# Reshaping a minibinder against a Streptomyces xylanase

The surface this binder covers is made of an exposed strand, nearby helices and loops rich in aromatic side chains. It belongs to an endo-1,4-beta-xylanase from an unclassified Streptomyces, and the binder is a 71-residue miniprotein. Every structure and outcome here comes from computation, and none from an experiment.

Target sequence: MGEEYIDEAFRAAHRADPKARLFLNEYGVEEEGERWDALYDLVKRLKERGVPIDGVGLQNHEYAPGDRTDPETFRSHVRDLAELGVQARVSEMDVPIGEDEEDGRQTQADEMAGKLRVCLEEPNCTSFSTWGFTDRYGSTADTKIYPPRTADSLPWDAALRPKLAYERLLEAFDEA

Starting binder: RRHEGLMLSKVSLTDDILSIEFENKKGNPLTFQQPVKGFDRDKKYRLISIVLSDEGYSADEVFEIFRRVMN

Computed backbone of the complex, before any changes:
């Protein structure tokens, strides 16, 4: 029951499509701590066993409105993965603003664009994707989330207008 | 287009996920994804239109991209 099912899942996927890049996707690893350490150690063991893992998807999907994670911690994790010989991706980016958070639009933009800059600067970070892009819909097609996520977490607002985070994402992207 | 050197590279609808991907001159991707299971055609069109219109694509260009995605 250990991690051997992970080995076989990757090996089977590789046999089924040898051209596919194979990623392990994970949430809750945006800060230093037990979850990150466990993920790092797992990927290291998979690589040592010759498992055909190509990368790790670091979700950056934040469930707690107002919580923030540091783009420089993300950079260190991306670099740690590079040392293991695997790619990193941001796979489900959003940054929810707390209900009474002063400067929430500014801190949302800083975190989202800051992590994009990391991804653009680190050679093994190969993709950056949001999960939803307008607060009008968010992840409403994913009915597993209850209650619905806060309405202020994505680059377009509920009136379908671009937010500061959108502008900062595109500025960072254009500058690279 | 509003941002020089930023190119639309892909608009796709796969497994009920709408993806709008841009690339910079170095080939780095930035992707806006939206789960759209159960969305009608008007909602899907509006989602594509919002992103592309903000980058200066004409109404004709947006419609042609939408038609290709929905084919």
């Amino acid at each position: 029951m250990g991690e051997e099912y992970i080995d076989e899942a990757f090996r089977a996927a590789h046999r089924a499509d040898p051209k596919a890049r194979l990623f392990l996707n994970e949430y809750g690893v945006e800060e230093e701590g037990e979850r990150w350490d466990a993920l790092y150690d797992l990927v290291k063991r998979l690589k040592e066993r010759g498992v055909p893992i190509d990368g790790v998807g670091l979700q950056n999907h934040e469930y707690a409105p107002g919580d923030r994670t540091d783009p420089e911690t993300f950079r260190s994790h991306v670099r740690d993965l590079a040392e293991l010989g695997v790619q990193a991706r941001v796979s489900e980016m959003d940054v929810p603003i707390g209900e009474d958070e002063e400067d929430g639009r500014q801190t949302q933009a800083d975190e989202m664009a800051g992590k994009l800059r990391v991804c653009l600067e680190e050679p093994n970070c190969t993709s950056f994707s949001t999960w939803g892009f307008t607060d009008r819909y968010g992840s409403t097609a994913d009915t597993k989330i209850y209650p619905p996520r806060t309405a202020d977490s994505l680059p377009w607002d509920a009136a379908l207008r671009p937010k500061l985070a959108y502008e900062r994402l595109l500025e960072a992207f254009d500058e690279a | 287009r509003r941002h020089e050197g930023l190119m639309l590279s892909k608009v796709s609808l796969t497994d009920d996920i709408l993806s709008i991907e841009f690339e910079n001159k170095k080939g780095n991707p930035l992707t806006f994804q939206q789960p759209v299971k159960g969305f009608d055609r008007d909602k899907k069109y509006r989602l594509i239109s919002i992103v592309l219109s903000d980058e200066g694509y004409s109404a004709d260009e947006v419609f042609e991209i939408f038609r290709r995605v929905m084919n």

At the start, the binder's third strand pairs with the target strand around F128 and T130. Its first helix lies across the target's F133, W156 and Y166, and its N-terminal region meets the target helix carrying L170, F173 and D174. Each design mutates the running best, initially this starting binder, and is compared with it.

## P29->L and Q33->Y

Both sit in the binder's third strand. P29 touches the target's T126 and S127, while Q33's side chain hydrogen-bonds to the backbone of target S91 and T130. Predicted binding is much weaker, and the pair is dropped.

The binder shifts. L29 gains a backbone bond to target F128, but Y33 loses glutamine's side-chain bonds, which may matter more.

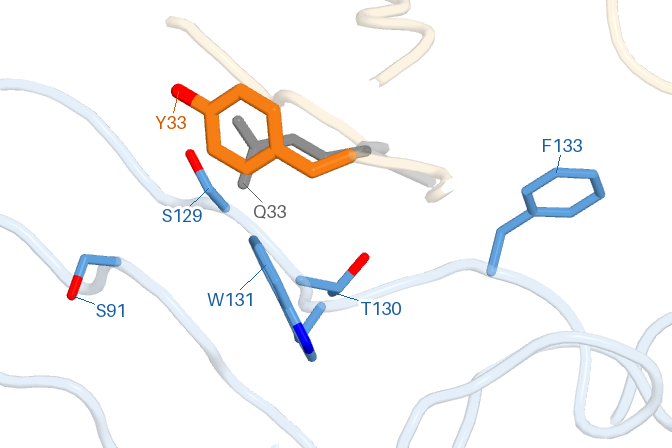
Q33->Y near target S91, T130 and W131, with the old side chain gray, the new one orange and target residues blue. Dashes in these pictures mark polar contacts in a single prediction; the discussion ignores those that don't recur across predictions.

## G5->N and L6->M

G5, in the binder's N-terminal loop, only grazes target D174. L6, in the first strand, rests against target L170 and F173. The modelled interface improves, making this the running best.

N5 hydrogen-bonds with D174, plausibly anchoring the loop. M6 keeps leucine's partners, while binder F22 now reaches target F173 and binder L30 reaches target L116. Either mutation could be responsible.

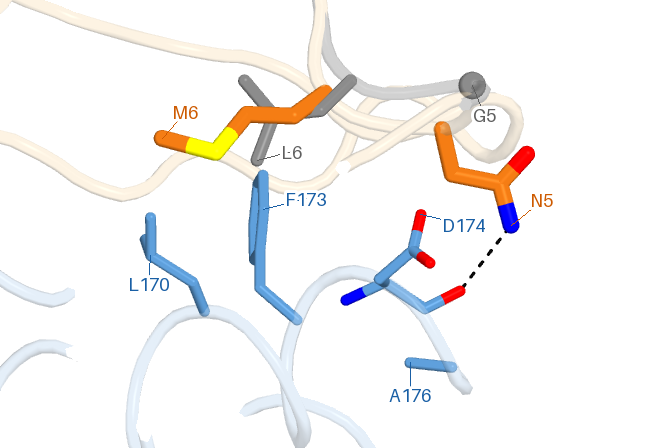
G5->N and L6->M beside target L170, F173 and D174.

## E21->R and K43->E

E21, in the second strand, has no lasting contact with the target, and K43, in the first helix, leans on target Y137. These charge reversals are predicted to be neutral and are not kept.

R21 also stays clear of the target, and E43 only brushes Y137. Neither position appears to contribute much.

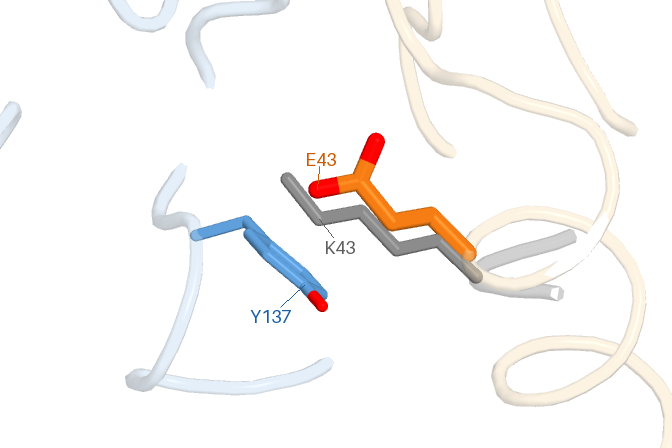
K43->E next to target Y137.

## H3->Y and N24->L

The binder's loop residue H3 touches target L170 and D174, and N24, in the second strand, touches target F173. Predicted binding is weaker, so the running best stands.

Both replacements keep those partners, although binder F22 loses target F173 and binder L30 loses target L116. Neighboring packing may be disturbed, but the contacts don't show which mutation does it.

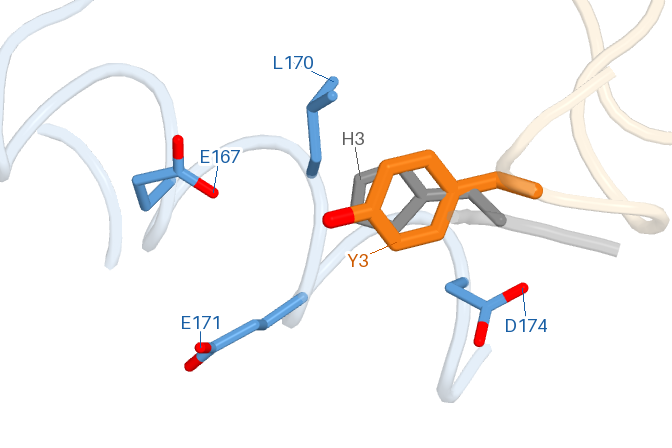
H3->Y among target E167, L170, E171 and D174.

## N5->S and I20->V

N5 hydrogen-bonds with target D174, and I20, in the second strand, sits against target F133. Shortening both is predicted to be strongly deleterious, and neither change stays.

The binder moves, and S5 has no steady partner, although V20 still reaches F133. Losing the D174 anchor is a plausible cause, perhaps compounded by valine filling less space.

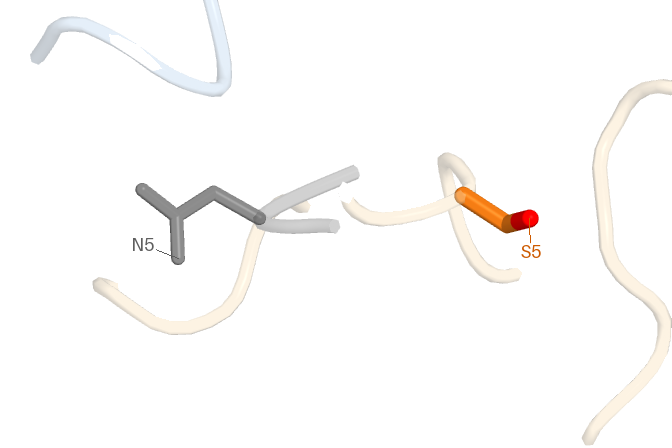
N5->S, with the old binder laid onto the new pose and no target residue close enough to draw.

## E23->G and V51->P

E23, in the second strand, skims target F173. V51, in the first helix, nestles against target F133 and W156. The modelled interface deteriorates sharply, and the design is set aside.

In the shifted pose, G23 still skims F173, but P51 loses its hold on the target. Proline disrupts helical hydrogen bonding and glycine loosens strands, so either could unsettle the fold.

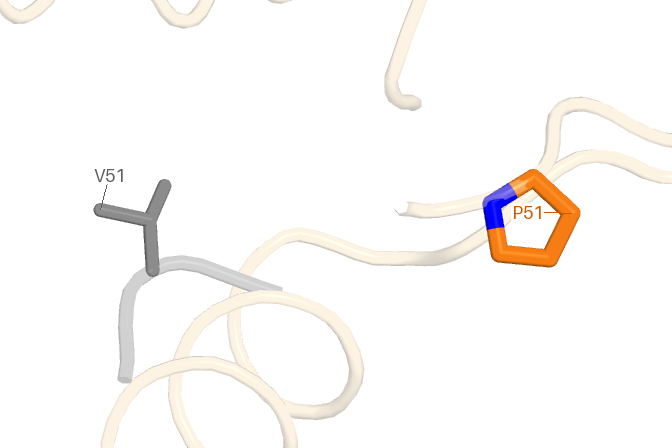
V51->P, with the old binder laid onto the new pose and no target residue within drawing range.

## T31->Y and F32->Y

In the third strand, T31 pairs its backbone with target F128 and T130, while F32 fits among target T130, F133, W156 and Y166. With tyrosine at both, predicted binding is weaker, and the running best is unchanged.

Y31 preserves the pairing and adds target S127. Y32 loses Y166, and binder Q33 and Q34 give up bonds to the target backbone. The added hydroxyl at 32 may suit this largely nonpolar pocket poorly.

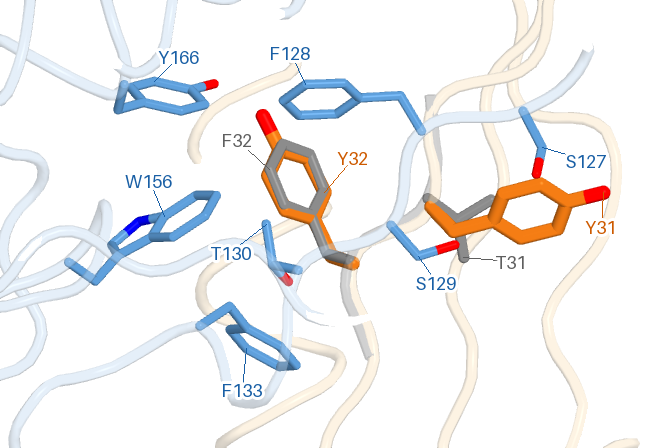
T31->Y and F32->Y with target S127 to T130, F133, W156 and Y166.

## F22->I and Q33->H

F22, in the second strand, contacts target F173. Q33 lies against target S129 and W131, with its side chain bonded to the backbone of T130. The pair is predicted to be highly deleterious and is discarded.

I22 still meets F173. H33 keeps the strand pairing, but its side chain bonds to S129 instead. As with tyrosine, a ring seems unable to copy glutamine's amide, though the smaller residue at 22 could also contribute.

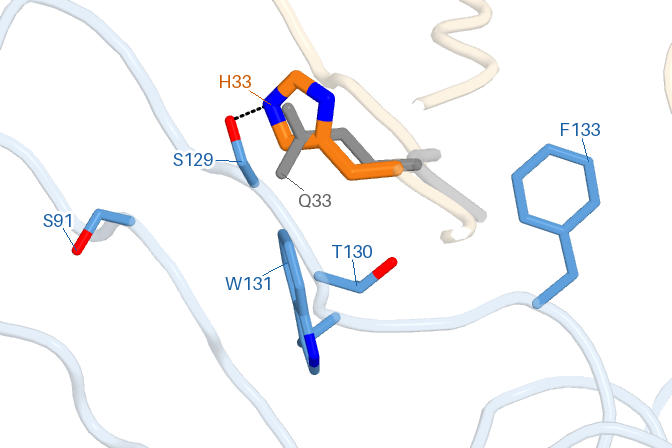
Q33->H near target S129, T130 and W131.

## T31->H and V51->Y

Besides pairing with the target strand, T31 touches target S129, while V51 rests on target F133 and W156. Predicted binding is far weaker, and both are left behind.

H31 gains a hydrogen bond to target S127, and Y51 one to target Y166, but Y51 loses F133. Tyrosine may be too large for valine's place, and the new bonds apparently don't compensate.

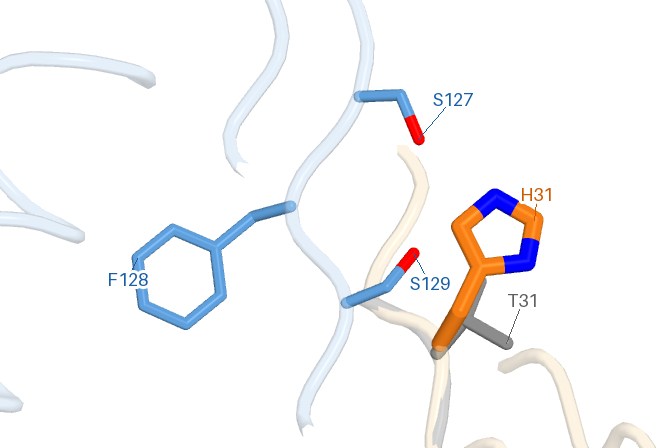
T31->H alongside target S127, F128 and S129.

## L30->V and D54->K

L30, in the third strand, fills a hydrophobic patch formed by target L116, F128 and F173. D54, in the first helix, touches target Y166. The modelled interface deteriorates greatly, so the pair is not adopted.

V30 keeps the same partners, while K54 reaches target W156 and P162 and forms a salt bridge with target E167. Binder Q33 loses a bond to target T130. Valine may underfill the patch and displace the strand, though the contacts alone don't establish that.

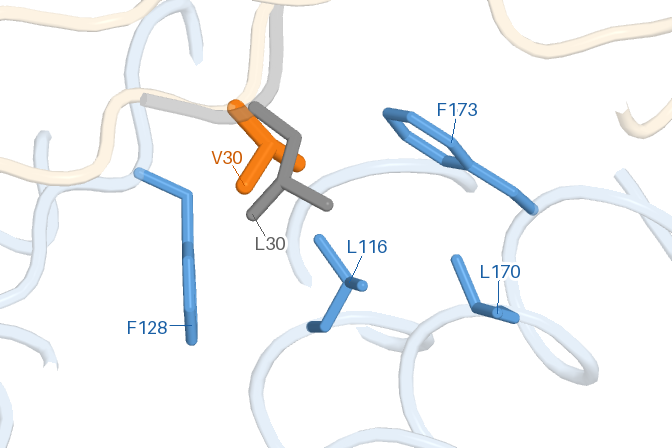
L30->V against target L116, F128, L170 and F173.

## L30->D and F32->E

These third-strand residues face hydrophobic target surface: L30 meets L116, F128 and F173, and F32 meets F133, W156 and Y166. Predicted binding is much weaker, and the running best remains.

No reliable binding arrangement emerges. Burying carboxylates among nonpolar side chains means stripping away their water with little in return, which probably explains the result.

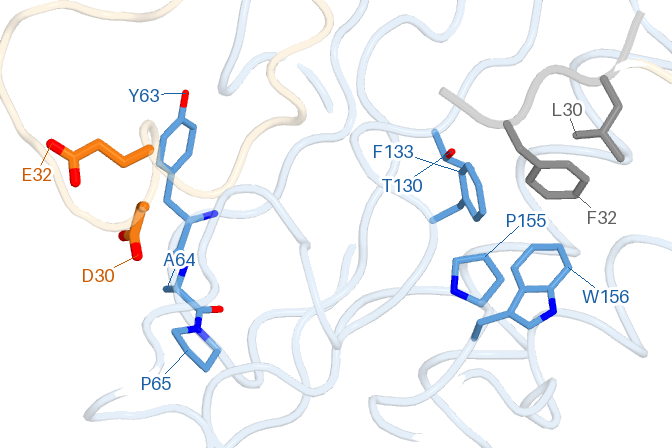
L30->D and F32->E laid onto the earlier design's pose, with target residues including T130, F133 and W156.

## E23->Y and N28->A

E23 lightly touches target F173, and N28, in the third strand, contacts target L120. This combination is predicted to be strongly deleterious and goes no further.

The binder repositions, with Y23 still only grazing F173 and A28 grazing L120 and F173. Alanine may be too small to hold this end of the strand, while tyrosine's bulk brings no new contact.

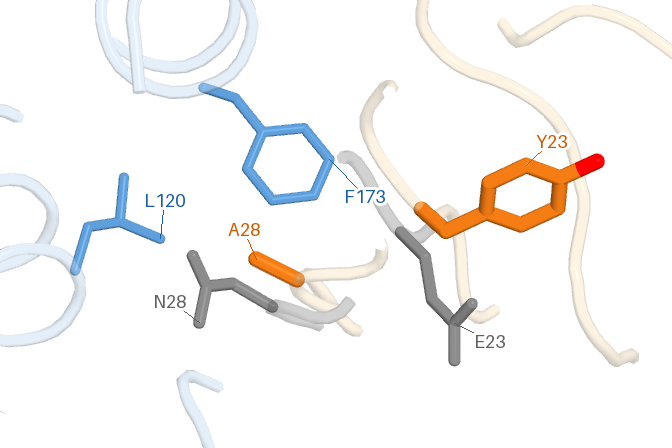
E23->Y and N28->A near target L120 and F173.

## M6->L and Q33->K

M6 lies against target L170 and F173, and Q33 bonds with target T130 and G132. With leucine restored at 6 and lysine at 33, predicted binding is much weaker. Neither is retained.

L6 keeps its partners, but binder F22 loses target F173 and binder L30 loses target L116. K33 holds the backbone bond to G132 and loses the bonds to T130. Like tyrosine and histidine, lysine lacks the amide that seems to suit this spot.

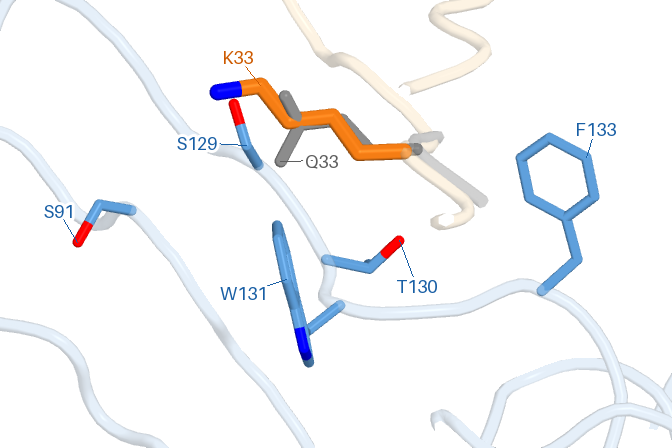
Q33->K near target S129, T130 and W131.

## I20->A and N24->D

In the second strand, I20 touches target F133 and N24 touches target F173. The modelled interface deteriorates severely, and the design is abandoned.

The prediction finds no dependable placement for the binder. Alanine removes hydrophobic bulk and aspartate puts a charge beside an aromatic ring, so either could be costly.

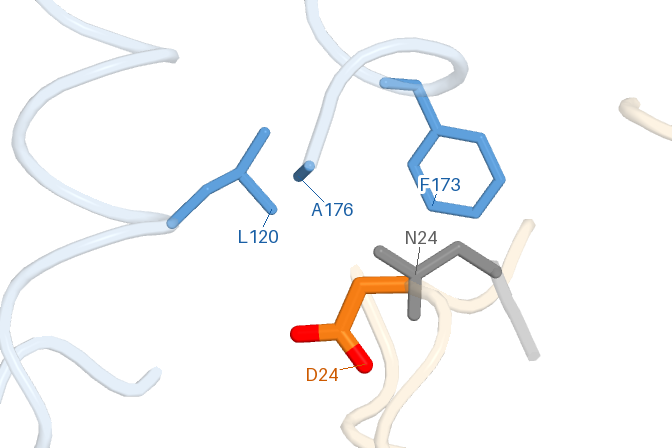
N24->D near target L120, F173 and A176.

## F39->W and L47->F

The binder's loop residue F39 contacts target Y137, and L47, in the first helix, contacts target F133 and Y137. Enlarging both is predicted to be deleterious, so the originals stay.

The larger rings find no new partners, and binder F32 loses target W156. Extra bulk may simply nudge the rest of the interface out of place.

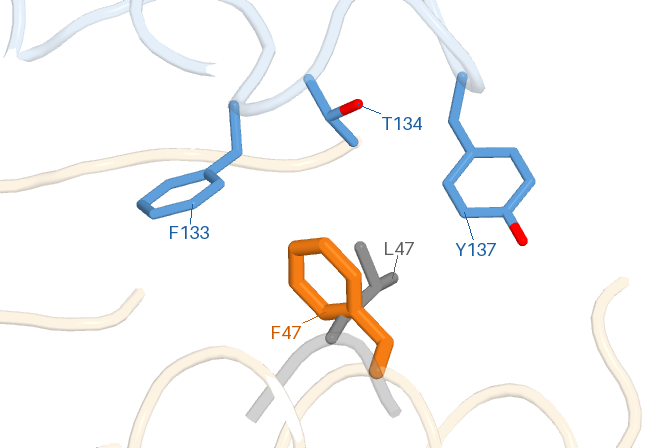
L47->F beside target F133, T134 and Y137.

## D15->G and E23->S

D15 sits in a binder loop without steady target contact, and E23 just brushes target F173. Predicted binding is far weaker, leaving the running best in place.

The new residues contact the target much as the old ones do, yet the binder shifts and its N5 loses a bond to target D174. Contacts at the mutated sites don't explain this. Every replacement of E23 accompanies a shift, hinting at a structural role.

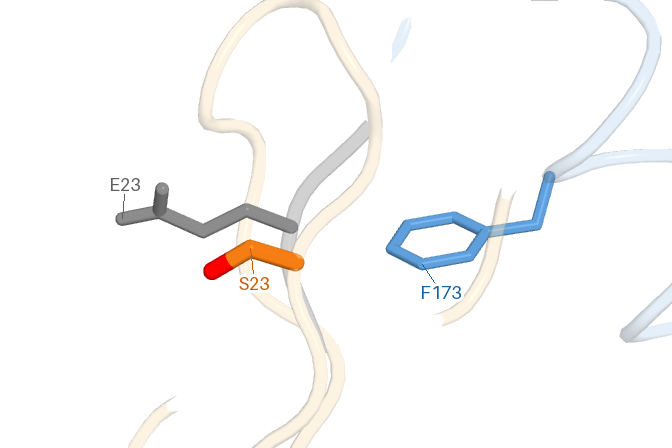
E23->S near target F173.

## H3->Y and D54->K

H3 touches target L170 and D174, and D54 touches target Y166. The modelled interface improves greatly, and this becomes the running best.

Y3 extends to target E171 as well. K54 lies along target W156 and P162 and forms a salt bridge with target E167, while binder F32 trades target W156 for L169 and L170. A long, positive side chain plausibly suits this aromatic and acidic surface better than aspartate does.

Both mutations appear earlier in designs with weaker predicted binding. That casts suspicion on their partners there, N24->L and L30->V, although Y3 and K54 might also depend on each other.

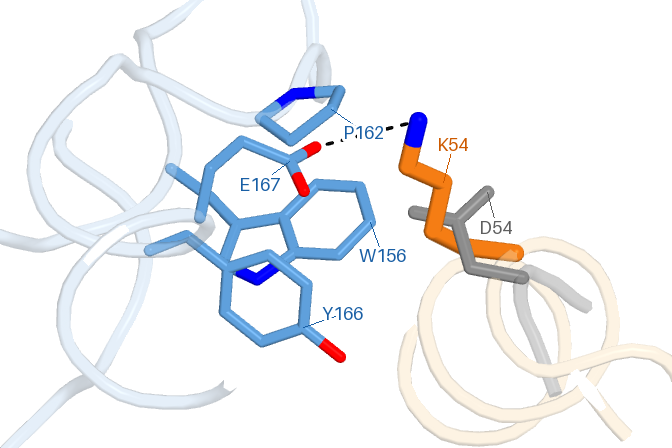
D54->K with target W156, P162, Y166 and E167.

## K26->L and F32->Q

K26, in a binder loop, grazes target A176. F32 now sits among target T130, F133, Y166, L169 and L170. The pair is predicted to be highly deleterious and is not carried forward.

No trustworthy pose is found. With K26 so peripheral, the likelier cause is a polar amide replacing the ring in a hydrophobic pocket.

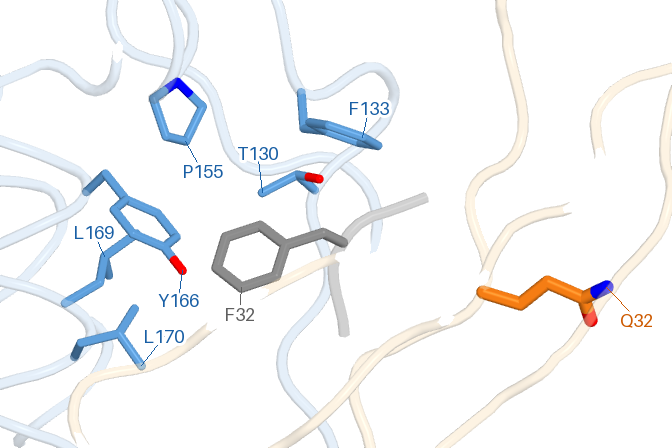
K26->L and F32->Q's change at position 32 laid onto the earlier design's pose, with target F133, Y166, L169 and L170.

## What this target wants from a binder

The best design overall carries H3->Y, G5->N, L6->M and D54->K. Its predicted binding is much stronger than the starting binder's, and its interface is modelled with confidence.

Final binder: RRYENMMLSKVSLTDDILSIEFENKKGNPLTFQQPVKGFDRDKKYRLISIVLSKEGYSADEVFEIFRRVMN

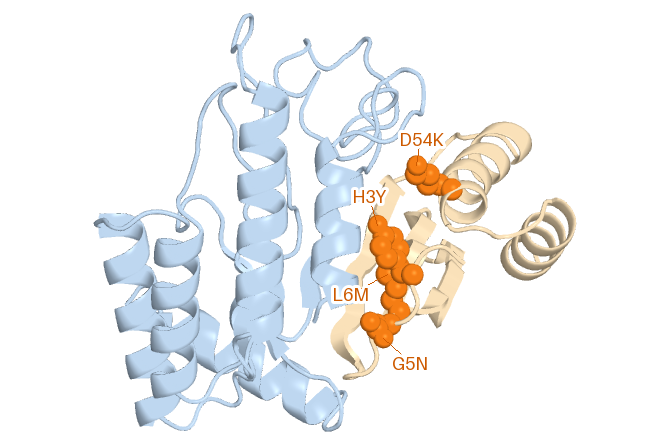
The final complex, with the target pale blue, the binder pale orange and side chains that differ from the start as orange spheres.

Mutations always come in pairs here, so preferences at single positions are inferences. The predictions favor a binder strand that pairs with the target's F128, T130 and G132. Along that strand, they favor leucine at 30 for the target's L116, F128 and F173 patch, phenylalanine at 32 for the neighboring pocket, and glutamine at 33 to bond with the target backbone.

Around it, they favor moderately sized hydrophobic residues at binder positions 20, 47 and 51, against target F133. On the target helix, the favored set is Y3 and M6 covering L170, N5 bonding with D174, and K54 pairing with E167, which the binder's R2 also reaches in the final model.

The predictions disfavor polar or charged groups at binder positions 30 and 32, shortening 20 or 30, proline at 51, and extra bulk at 31, 39, 47 or 51. They also suggest leaving binder E23 and N24 alone, since even a residue with little target contact may help hold the binder in place.